# Reading mutations in a minibinder against UPF0311 protein X566_07225

The target, UPF0311 protein X566_07225 from a species of Afipia: MQPSALAAEYAFTFEVEIGEAIDAGDVGYGRRRLVAITGGTLQGPGISGTILPGGADSMLIRRDGMVEIDVRSAVRMDDGSNVYVENRGIRVGPNDEAERIRRGETVGPGEIYFRMVLRFETASETYRWLTRAIFIGQVRRRAGGLTIAVYRVP

The starting binder, a helical design of 92 residues: SKEEEAYEEVAETLYNLLKNLKPPMTKEDVEDGILDIMDKYQHFGNLEIERTLFALAKEAASSKTSDLDEIREEVLRKLRGSKLYEYYKRLE

Predicted structure:
Amino acid sequence: MQPSALAAEYAFTFEVEIGEAIDAGDVGYGRRRLVAITGGTLQGPGISGTILPGGADSMLIRRDGMVEIDVRSAVRMDDGSNVYVENRGIRVGPNDEAERIRRGETVGPGEIYFRMVLRFETASETYRWLTRAIFIGQVRRRAGGLTIAVYRVP
Amino acid sequence: SKEEEAYEEVAETLYNLLKNLKPPMTKEDVEDGILDIMDKYQHFGNLEIERTLFALAKEAASSKTSDLDEIREEVLRKLRGSKLYEYYKRLE
Repeated sequence: MQPSALAAEYAFTFEVEIGEAIDAGDVGYGRRRLVAITGGTLQGPGISGTILPGGADSMLIRRDGMVEIDVRSAVRMDDGSNVYVENRGIRVGPNDEAERIRRGETVGPGEIYFRMVLRFETASETYRWLTRAIFIGQVRRRAGGLTIAVYRVP
Repeated sequence: SKEEEAYEEVAETLYNLLKNLKPPMTKEDVEDGILDIMDKYQHFGNLEIERTLFALAKEAASSKTSDLDEIREEVLRKLRGSKLYEYYKRLE
């Protein structure tokens, strides 16, 4: 018997501003980069905040082209409380899907799998609910930043 | 060389993207397509190529028109000022 489909509920969106990558080069098992998070916003129904500078993505571009995302950052919420953010995810390019897709058609630019798992930490009673769930992010890259639609897994 | 390979592969992929722009694509789709090329080839580690692609994506995103032929020309105009264009023009 198949398990039921897992639902997710939209929570809020991050608009993330990033700096230019600091490239540490090929470290044997991939290319290491550090990408500063310079600002941005959190906005959703009944919730808002400002992404604080000082966080970063410790990005690993693997030899097969897949990218591992590992972000530590913080958000100042609308009531002045702080929320610590941990984003872990992957970006998989068309290269990793080429064999399957070429069975029936050519994969063009724009077919990227970019997803994150998000966790939050805060002492805020108002935002404690963030600490009690796992969140999934759907990421769209834009010039100068990222848009992350965040969904709570009930 | 690895440098030449990077320029050649990126140029070819970019050429194919720009050649195939068609409705109902938007300027945001063009931006996204260029950024996807950047993501695809990040393993080469060529930051000059990445900066060029980033600039092209910004050019597309900031376009004042929705006409894809005009957007293509705006992007090409920006591309012509780059080393990447030296490889791109071989395909035209």

The site is rich in arginine. The target's strands present Arg31, Arg33, Arg91, Arg141 and Arg142 along with the nonpolar Ile61, its loops supply Glu20, Ala143 and Gly144, and a helix carries Glu97, Ala98, Ile101 and Arg102. The starting binder meets the target with helices 2 and 3, largely through salt bridges.

Every structure and binding outcome here comes from computation, and none is measured. Each mutant is built on the current lead, the best design so far.

## 1. E28G, L35M, F44V and R51D

Does this mutant improve binding to the target?

Prediction: No, it is a regression, and the starting design remains the current lead. In the lead, binder Leu35 rests against target Arg141 and Arg142, and binder Arg51 pairs with target Glu20. The mutant cannot be placed reliably, but an aspartate facing Glu20 would plausibly turn attraction into repulsion.

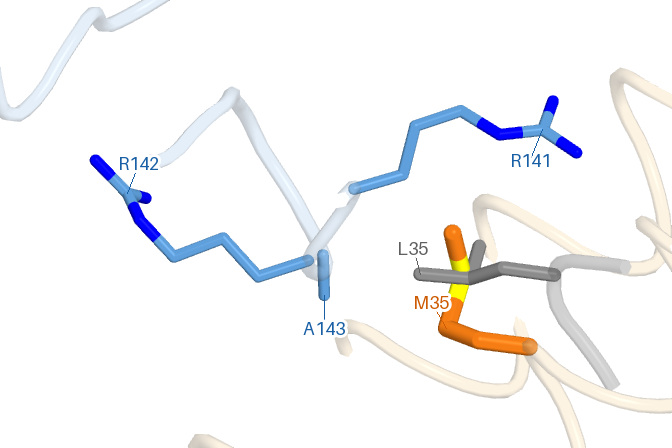
L35M beside target Arg141, Arg142 and Ala143, with the old side chain gray, the new one orange and target residues blue. Here and below, any dashes link polar atoms that lie close in one sampled model; the text follows the consensus of the predictions, so the two can differ.

## 2. Q42W and K58W

What verdict would you give these two tryptophans?

Prediction: Unfavourable; binding goes down. Binder Gln42 lies against target Ile61 and hydrogen-bonds to Arg91, while binder Lys58 touches target Ala143. No dependable complex emerges for the mutant. The large rings may not fit where slender, flexible side chains do.

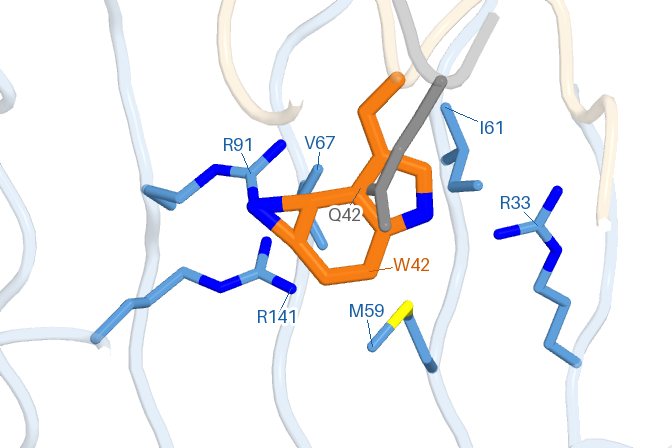
Q42W among target Met59, Ile61 and Arg91.

## 3. L35S and Q42M

Which binds more tightly, this mutant or the current lead?

Prediction: The current lead does. Serine is probably too small to replace binder Leu35 against target Arg141 and Arg142, and methionine lacks the amide through which binder Gln42 bonds to target Arg91. Both explanations are inferences, since the mutant's placement is uncertain.

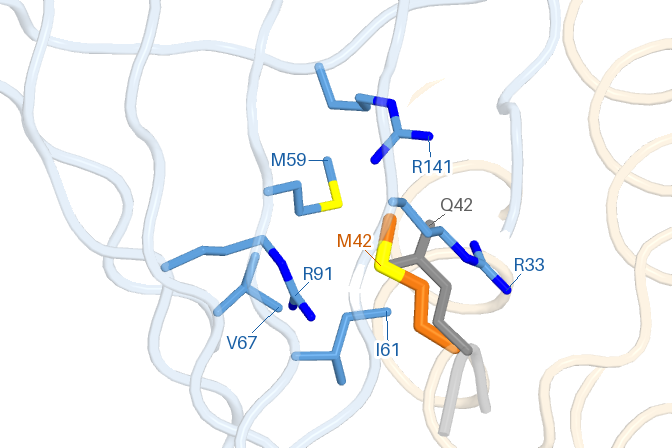
Q42M near target Ile61, Val67 and Arg91.

## 4. E31Q and D36R

After these mutations, does binding go down?

Prediction: Yes, it goes down. Binder Glu31 forms a salt bridge with target Arg142, and binder Asp36 hydrogen-bonds to the backbone of target Gly110. The new contacts are unresolved, but removing two acids and adding an arginine seems ill suited to so positive a surface.

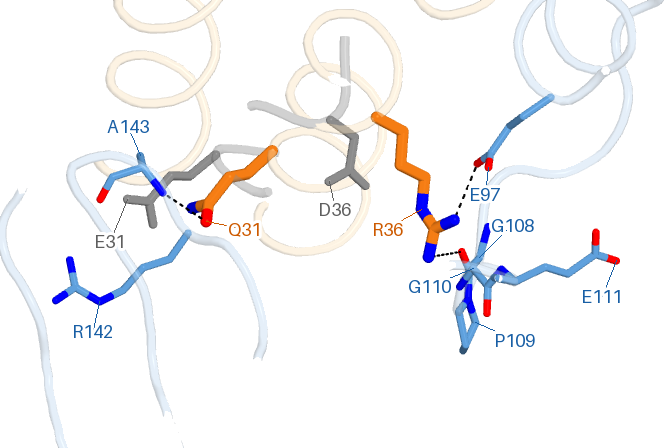
D36R and E31Q with target Gly110, Arg142 and Ala143.

## 5. D32V, G45A, L47E and F54Y

Do these four mutations add up to better binding?

Prediction: No, they are a step back. Valine cannot keep the salt bridge between binder Asp32 and target Arg140. Binder Gly45, Leu47 and Phe54 only graze the target, and without a trustworthy model of the mutant complex, their share of the loss is unknown.

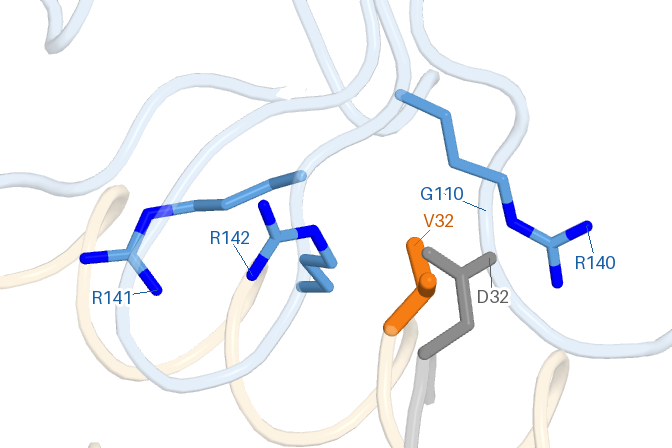
D32V beside target Arg140, Arg141 and Arg142.

## 6. D39W, Q42Y, E50Y and K58M

How would you judge this mutant's binding?

Prediction: Unfavourable; it weakens. Binder Asp39 bridges target Arg91 and Arg141, and binder Glu50 pairs with target Arg33. Aromatic rings can stack on arginine but offer no opposite charge, which may be why the mutant finds no clear seat.

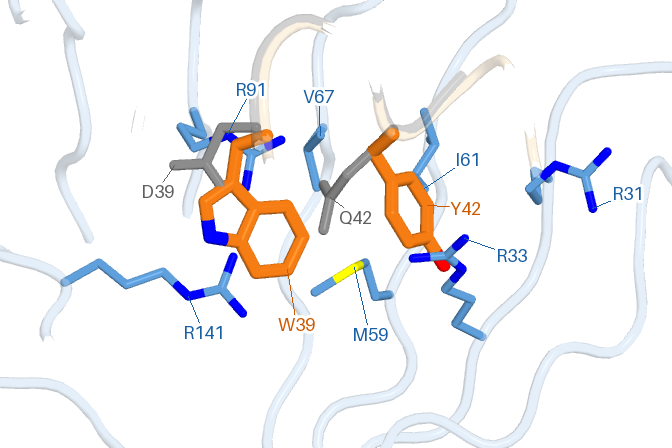
Q42Y and D39W, laid onto the lead's pose, near target Ile61, Arg91 and Arg141.

## 7. E31Q and E50Q

Compare this mutant with the current lead: which holds the target better?

Prediction: The current lead, by a wide margin. Glutamine keeps nearly the shape of glutamate but drops its charge, and the mutant has no well-defined binding position. This suggests that charge matters where binder Glu31 meets target Arg142, where binder Glu50 meets target Arg33, or both.

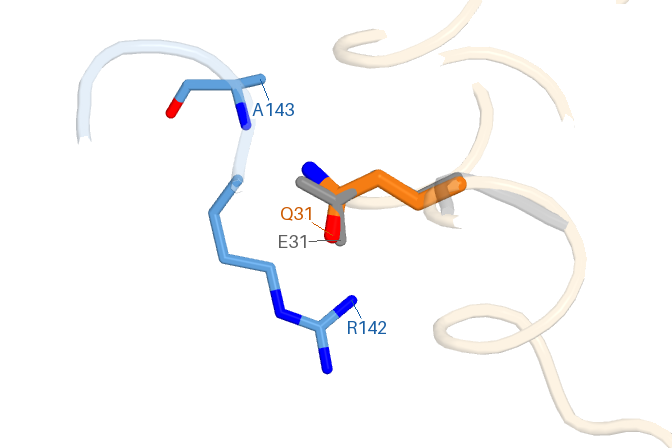
E31Q, laid onto the lead's pose, beside target Arg142 and Ala143.

## 8. D32Y, D39R, K40S and L47Y

Does binding fall with these changes?

Prediction: Yes, it falls steeply. The binder gives up Asp32 and Asp39, the acids that engage target Arg140, Arg91 and Arg141, whereas its Lys40 has no lasting contact to lose. The mutant's geometry is uncertain, but the target's arginines would likely repel binder Arg39.

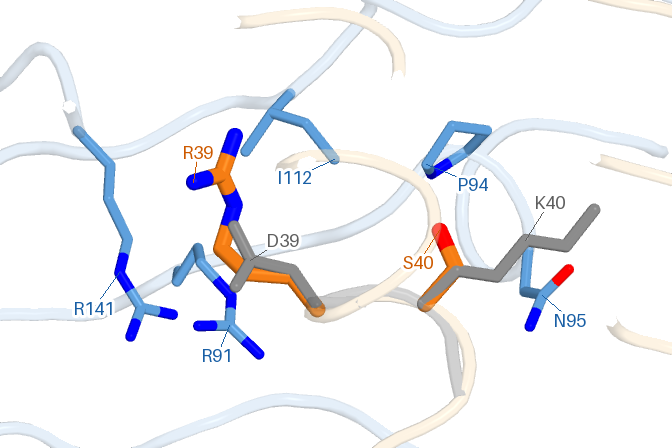
D39R and K40S, overlaid on the lead's pose, near target Arg91, Asn95 and Arg141.

## 9. L17F, K40V and F54E

Is this mutant an improvement in binding?

Prediction: Yes, a large one, and it becomes the current lead. The binder shifts, and two previously idle positions engage: Phe17 meets target Gly104, and binder Val40 nestles against target Ala98 and Ile101. Binder Glu54 sits against target Ala143 and hydrogen-bonds to the Gly144 backbone, both of which phenylalanine only brushes.

Binder Thr13 also reaches target Ile101 and Arg102, while binder Gln42 loses its bond to target Arg91. Nonpolar contact with the target's helix and a polar hold on its loop probably both help, though no single mutation can take the credit.

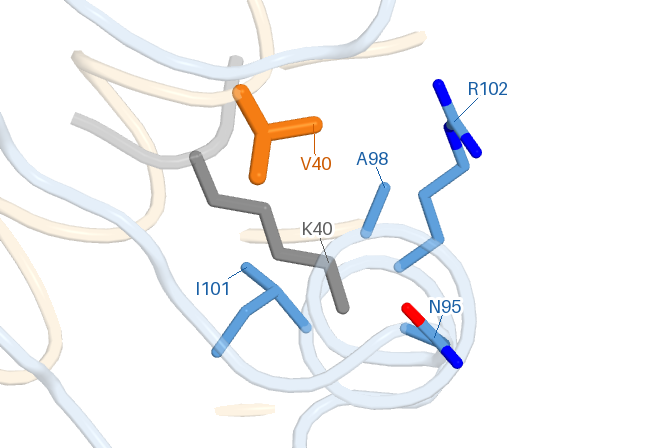
K40V with target Asn95, Ala98, Ile101 and Arg102.

## 10. R51Q and A57L

What is your verdict on this pair?

Prediction: Strongly unfavourable; binding drops sharply. Binder Leu57 makes fuller contact with target Ala143 than alanine does, but binder Gln51 loses the salt bridge to target Glu20. Despite gains elsewhere, binder Glu31 and Leu35 also lose their hold on Ala143, so the larger residue may disturb that loop's fit.

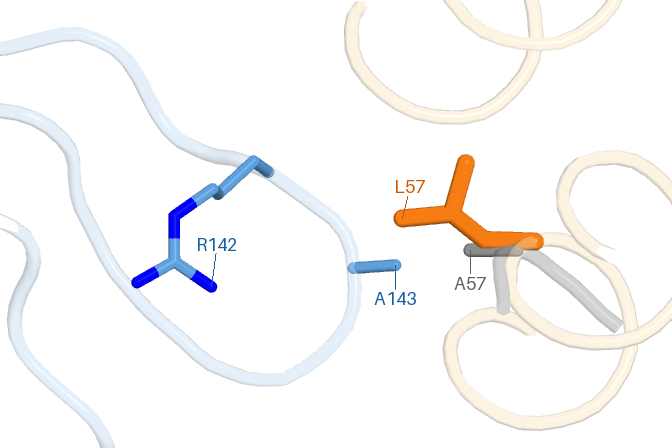
A57L next to target Arg142 and Ala143.

## 11. N16Q, L35D and D36I

Which is the tighter binder, the current lead or this mutant?

Prediction: The current lead. Binder Gln16 gains contact with target Arg102, and binder Ile36 with target Val107 and Gly108. Binder Asp35, however, hardly reaches the target's Arg141 to Ala143 stretch, which leucine covers. Even beside arginines, this position appears to need nonpolar bulk more than negative charge.

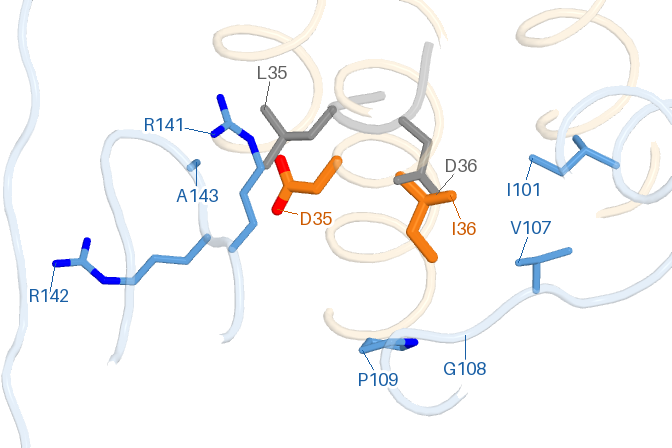
D36I and L35D with target Val107, Gly108, Arg141 and Arg142.

## 12. D32W and E50D

Does binding decline after these two mutations?

Prediction: No, it stays about level, and neither mutation is kept. Binder Asp50 preserves the salt bridge to target Arg33. Binder Trp32 replaces a now marginal aspartate, leaning on target Pro109 and Arg140 and bonding to the Arg141 backbone. The contacts do not explain why this brings no gain.

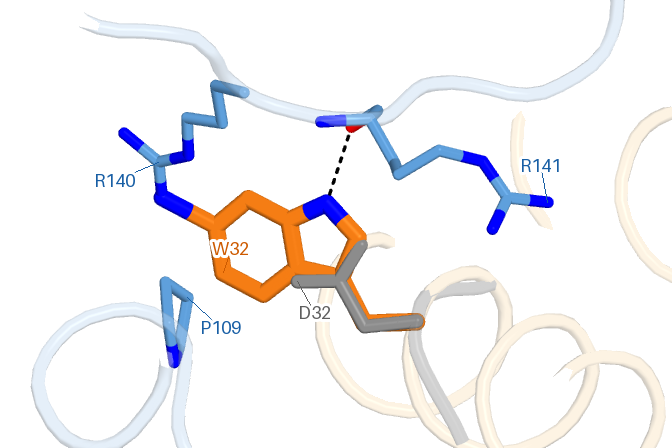
D32W beside target Pro109, Arg140 and Arg141.

## 13. I37P and E50D

Does this combination improve binding?

Prediction: No, it is a large regression. In the lead, binder Ile37 touches target Ile101; the mutant has no reliable placement. Because mutant 12 tolerates E50D, proline is the likelier cause. It lacks the backbone hydrogen that a helix needs and could distort binder helix 2.

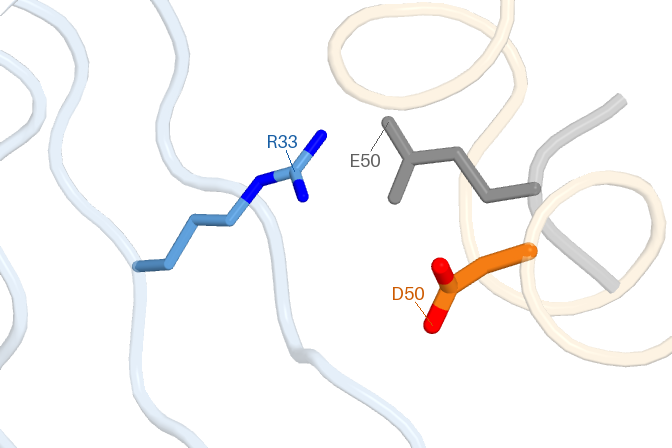
E50D, laid onto the lead's pose, with target Arg33.

## 14. N16S, E31D and L35R

What verdict does this mutant earn?

Prediction: Very unfavourable; binding is much weaker. One carbon shorter than glutamate, binder Asp31 loses target Arg142 and the backbone bond to Ala143, suggesting that reach matters here. Binder Arg35 still touches target Arg141 and Ala143 but adds positive charge beside arginines. New contacts with target Arg102, including one from binder Ser16, apparently cannot compensate.

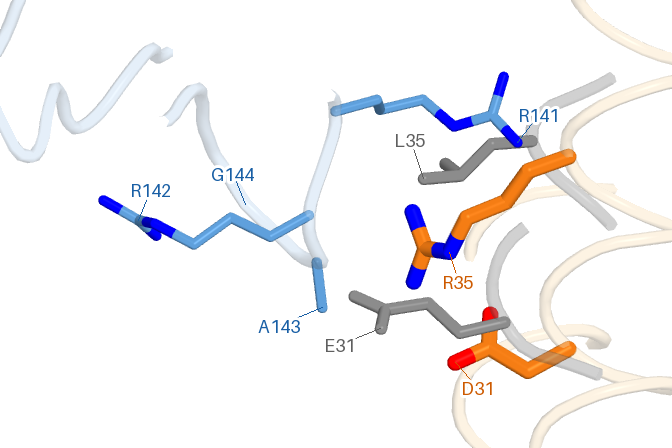
L35R and E31D along target Arg141 to Gly144.

## 15. E9I and T13S

Set this mutant beside the current lead: which binds more tightly?

Prediction: The mutant does, and it becomes the current lead. Binder Ile9 lies against target Arg102, where glutamate has no steady contact, and binder Ser13 keeps target Ile101 while releasing Arg102. Binder Glu12 now forms a salt bridge with target Arg102, and binder Asn16 meets target Arg103. Together the mutations seem to seat binder helix 1 better.

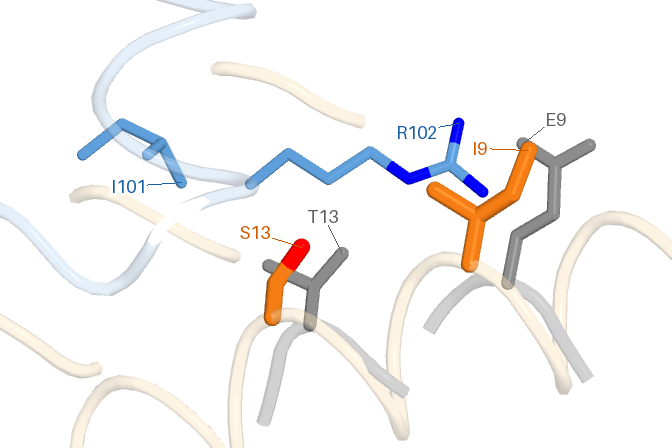
T13S and E9I with target Ile101 and Arg102.

## 16. E12D, F17M, Q42M and G45Y

Do these mutations lower binding?

Prediction: Yes, greatly. They alter binder Glu12, Phe17 and Gln42, which contact target Arg102, Thr106 and Ile61 respectively. Tyrosine may also crowd the spot where the binder's Gly45 loop skims target Asp23, Arg31 and Arg33. With no credible mutant complex, the cause stays open.

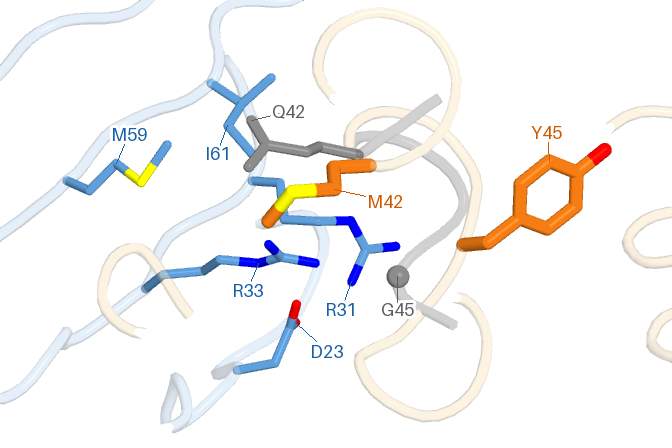
Q42M and G45Y, overlaid on the lead's pose, near target Asp23, Arg31, Arg33 and Ile61.

## 17. I34L, D36N, M38L and K58R

Does this set of mutations strengthen binding?

Prediction: Yes, it is an improvement, and all four are carried forward. Binder Asn36 settles against target Ile101, which aspartate only grazes, and a neutral amide plausibly suits that nonpolar neighbour better. Binder Glu54 gains a salt bridge to target Arg141. Binder Leu34, Leu38 and Arg58 touch the target little or not at all, so any benefit from them may be indirect.

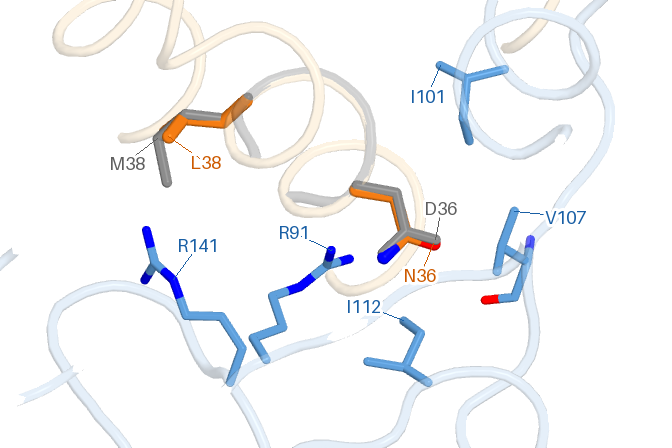
D36N and M38L among target Ile101, Val107, Ile112 and Arg141.

## 18. F17H, G45A, E50F and A57W

How would you rate this mutant for binding?

Prediction: Highly unfavourable; binding falls a long way. Phenylalanine cannot reproduce the salt bridge from binder Glu50 to target Arg33, and tryptophan may be too large for binder position 57, beside target Ala143. The mutant's position is too uncertain to confirm either idea.

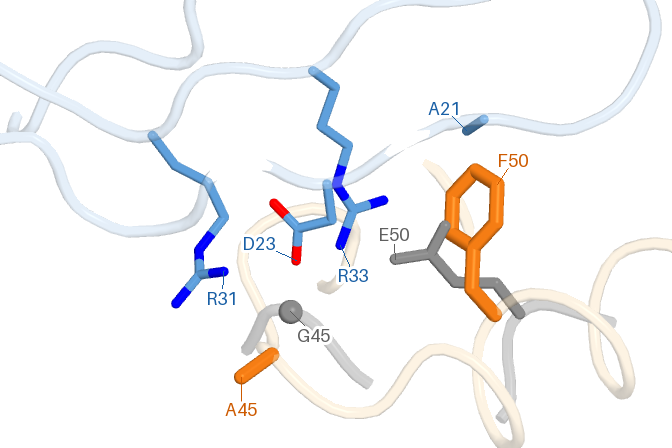
G45A and E50F with target Ala21, Asp23, Arg31 and Arg33.

## The resulting design

The best design is mutant 17, predicted to bind far better than the start and modelled with a confident interface. It carries L17F, K40V and F54E, then E9I and T13S, then I34L, D36N, M38L and K58R.

Its sequence: SKEEEAYEIVAESLYNFLKNLKPPMTKEDVEDGLLNILDVYQHFGNLEIERTLEALAREAASSKTSDLDEIREEVLRKLRGSKLYEYYKRLE

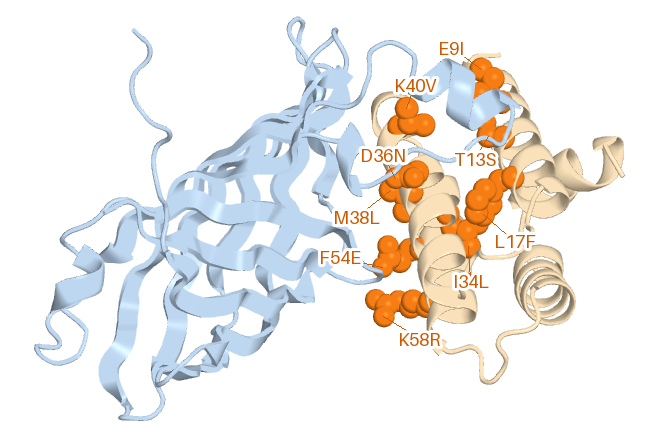
The whole final complex, with the target pale blue, the binder pale orange and side chains that differ from the start as orange spheres.

## What this target wants from a binder

The predictions favour acids facing the target's arginines: binder Asp39 and Glu54 at target Arg141, binder Glu50 at target Arg33, and binder Glu12 at target Arg102. Binder Arg51 supplies the reverse pairing with target Glu20. Aspartate appears acceptable at binder position 50, whereas position 31 seems to need glutamate's length to reach the backbone of target Ala143.

They also favour uncharged side chains over the target's helix. Binder Ser13, Asn36, Ile37 and Val40 gather around target Ile101, with binder Ile9 on target Arg102 and binder Phe17 on target Thr106 in the adjoining loop. Elsewhere, the preferred residues are binder Leu35 against target Arg141 to Ala143 and binder Gln42 against target Ile61.

Because the mutations come in groups, the warnings are inferences. The predictions argue against removing the binder's acids at positions 31, 39 and 50, placing arginine at 35, 36 or 39, enlarging Gly45 or Ala57, and putting proline into helix 2. Added contacts look most useful when the binder's main salt bridges and its hold on the target's Ala143 loop survive.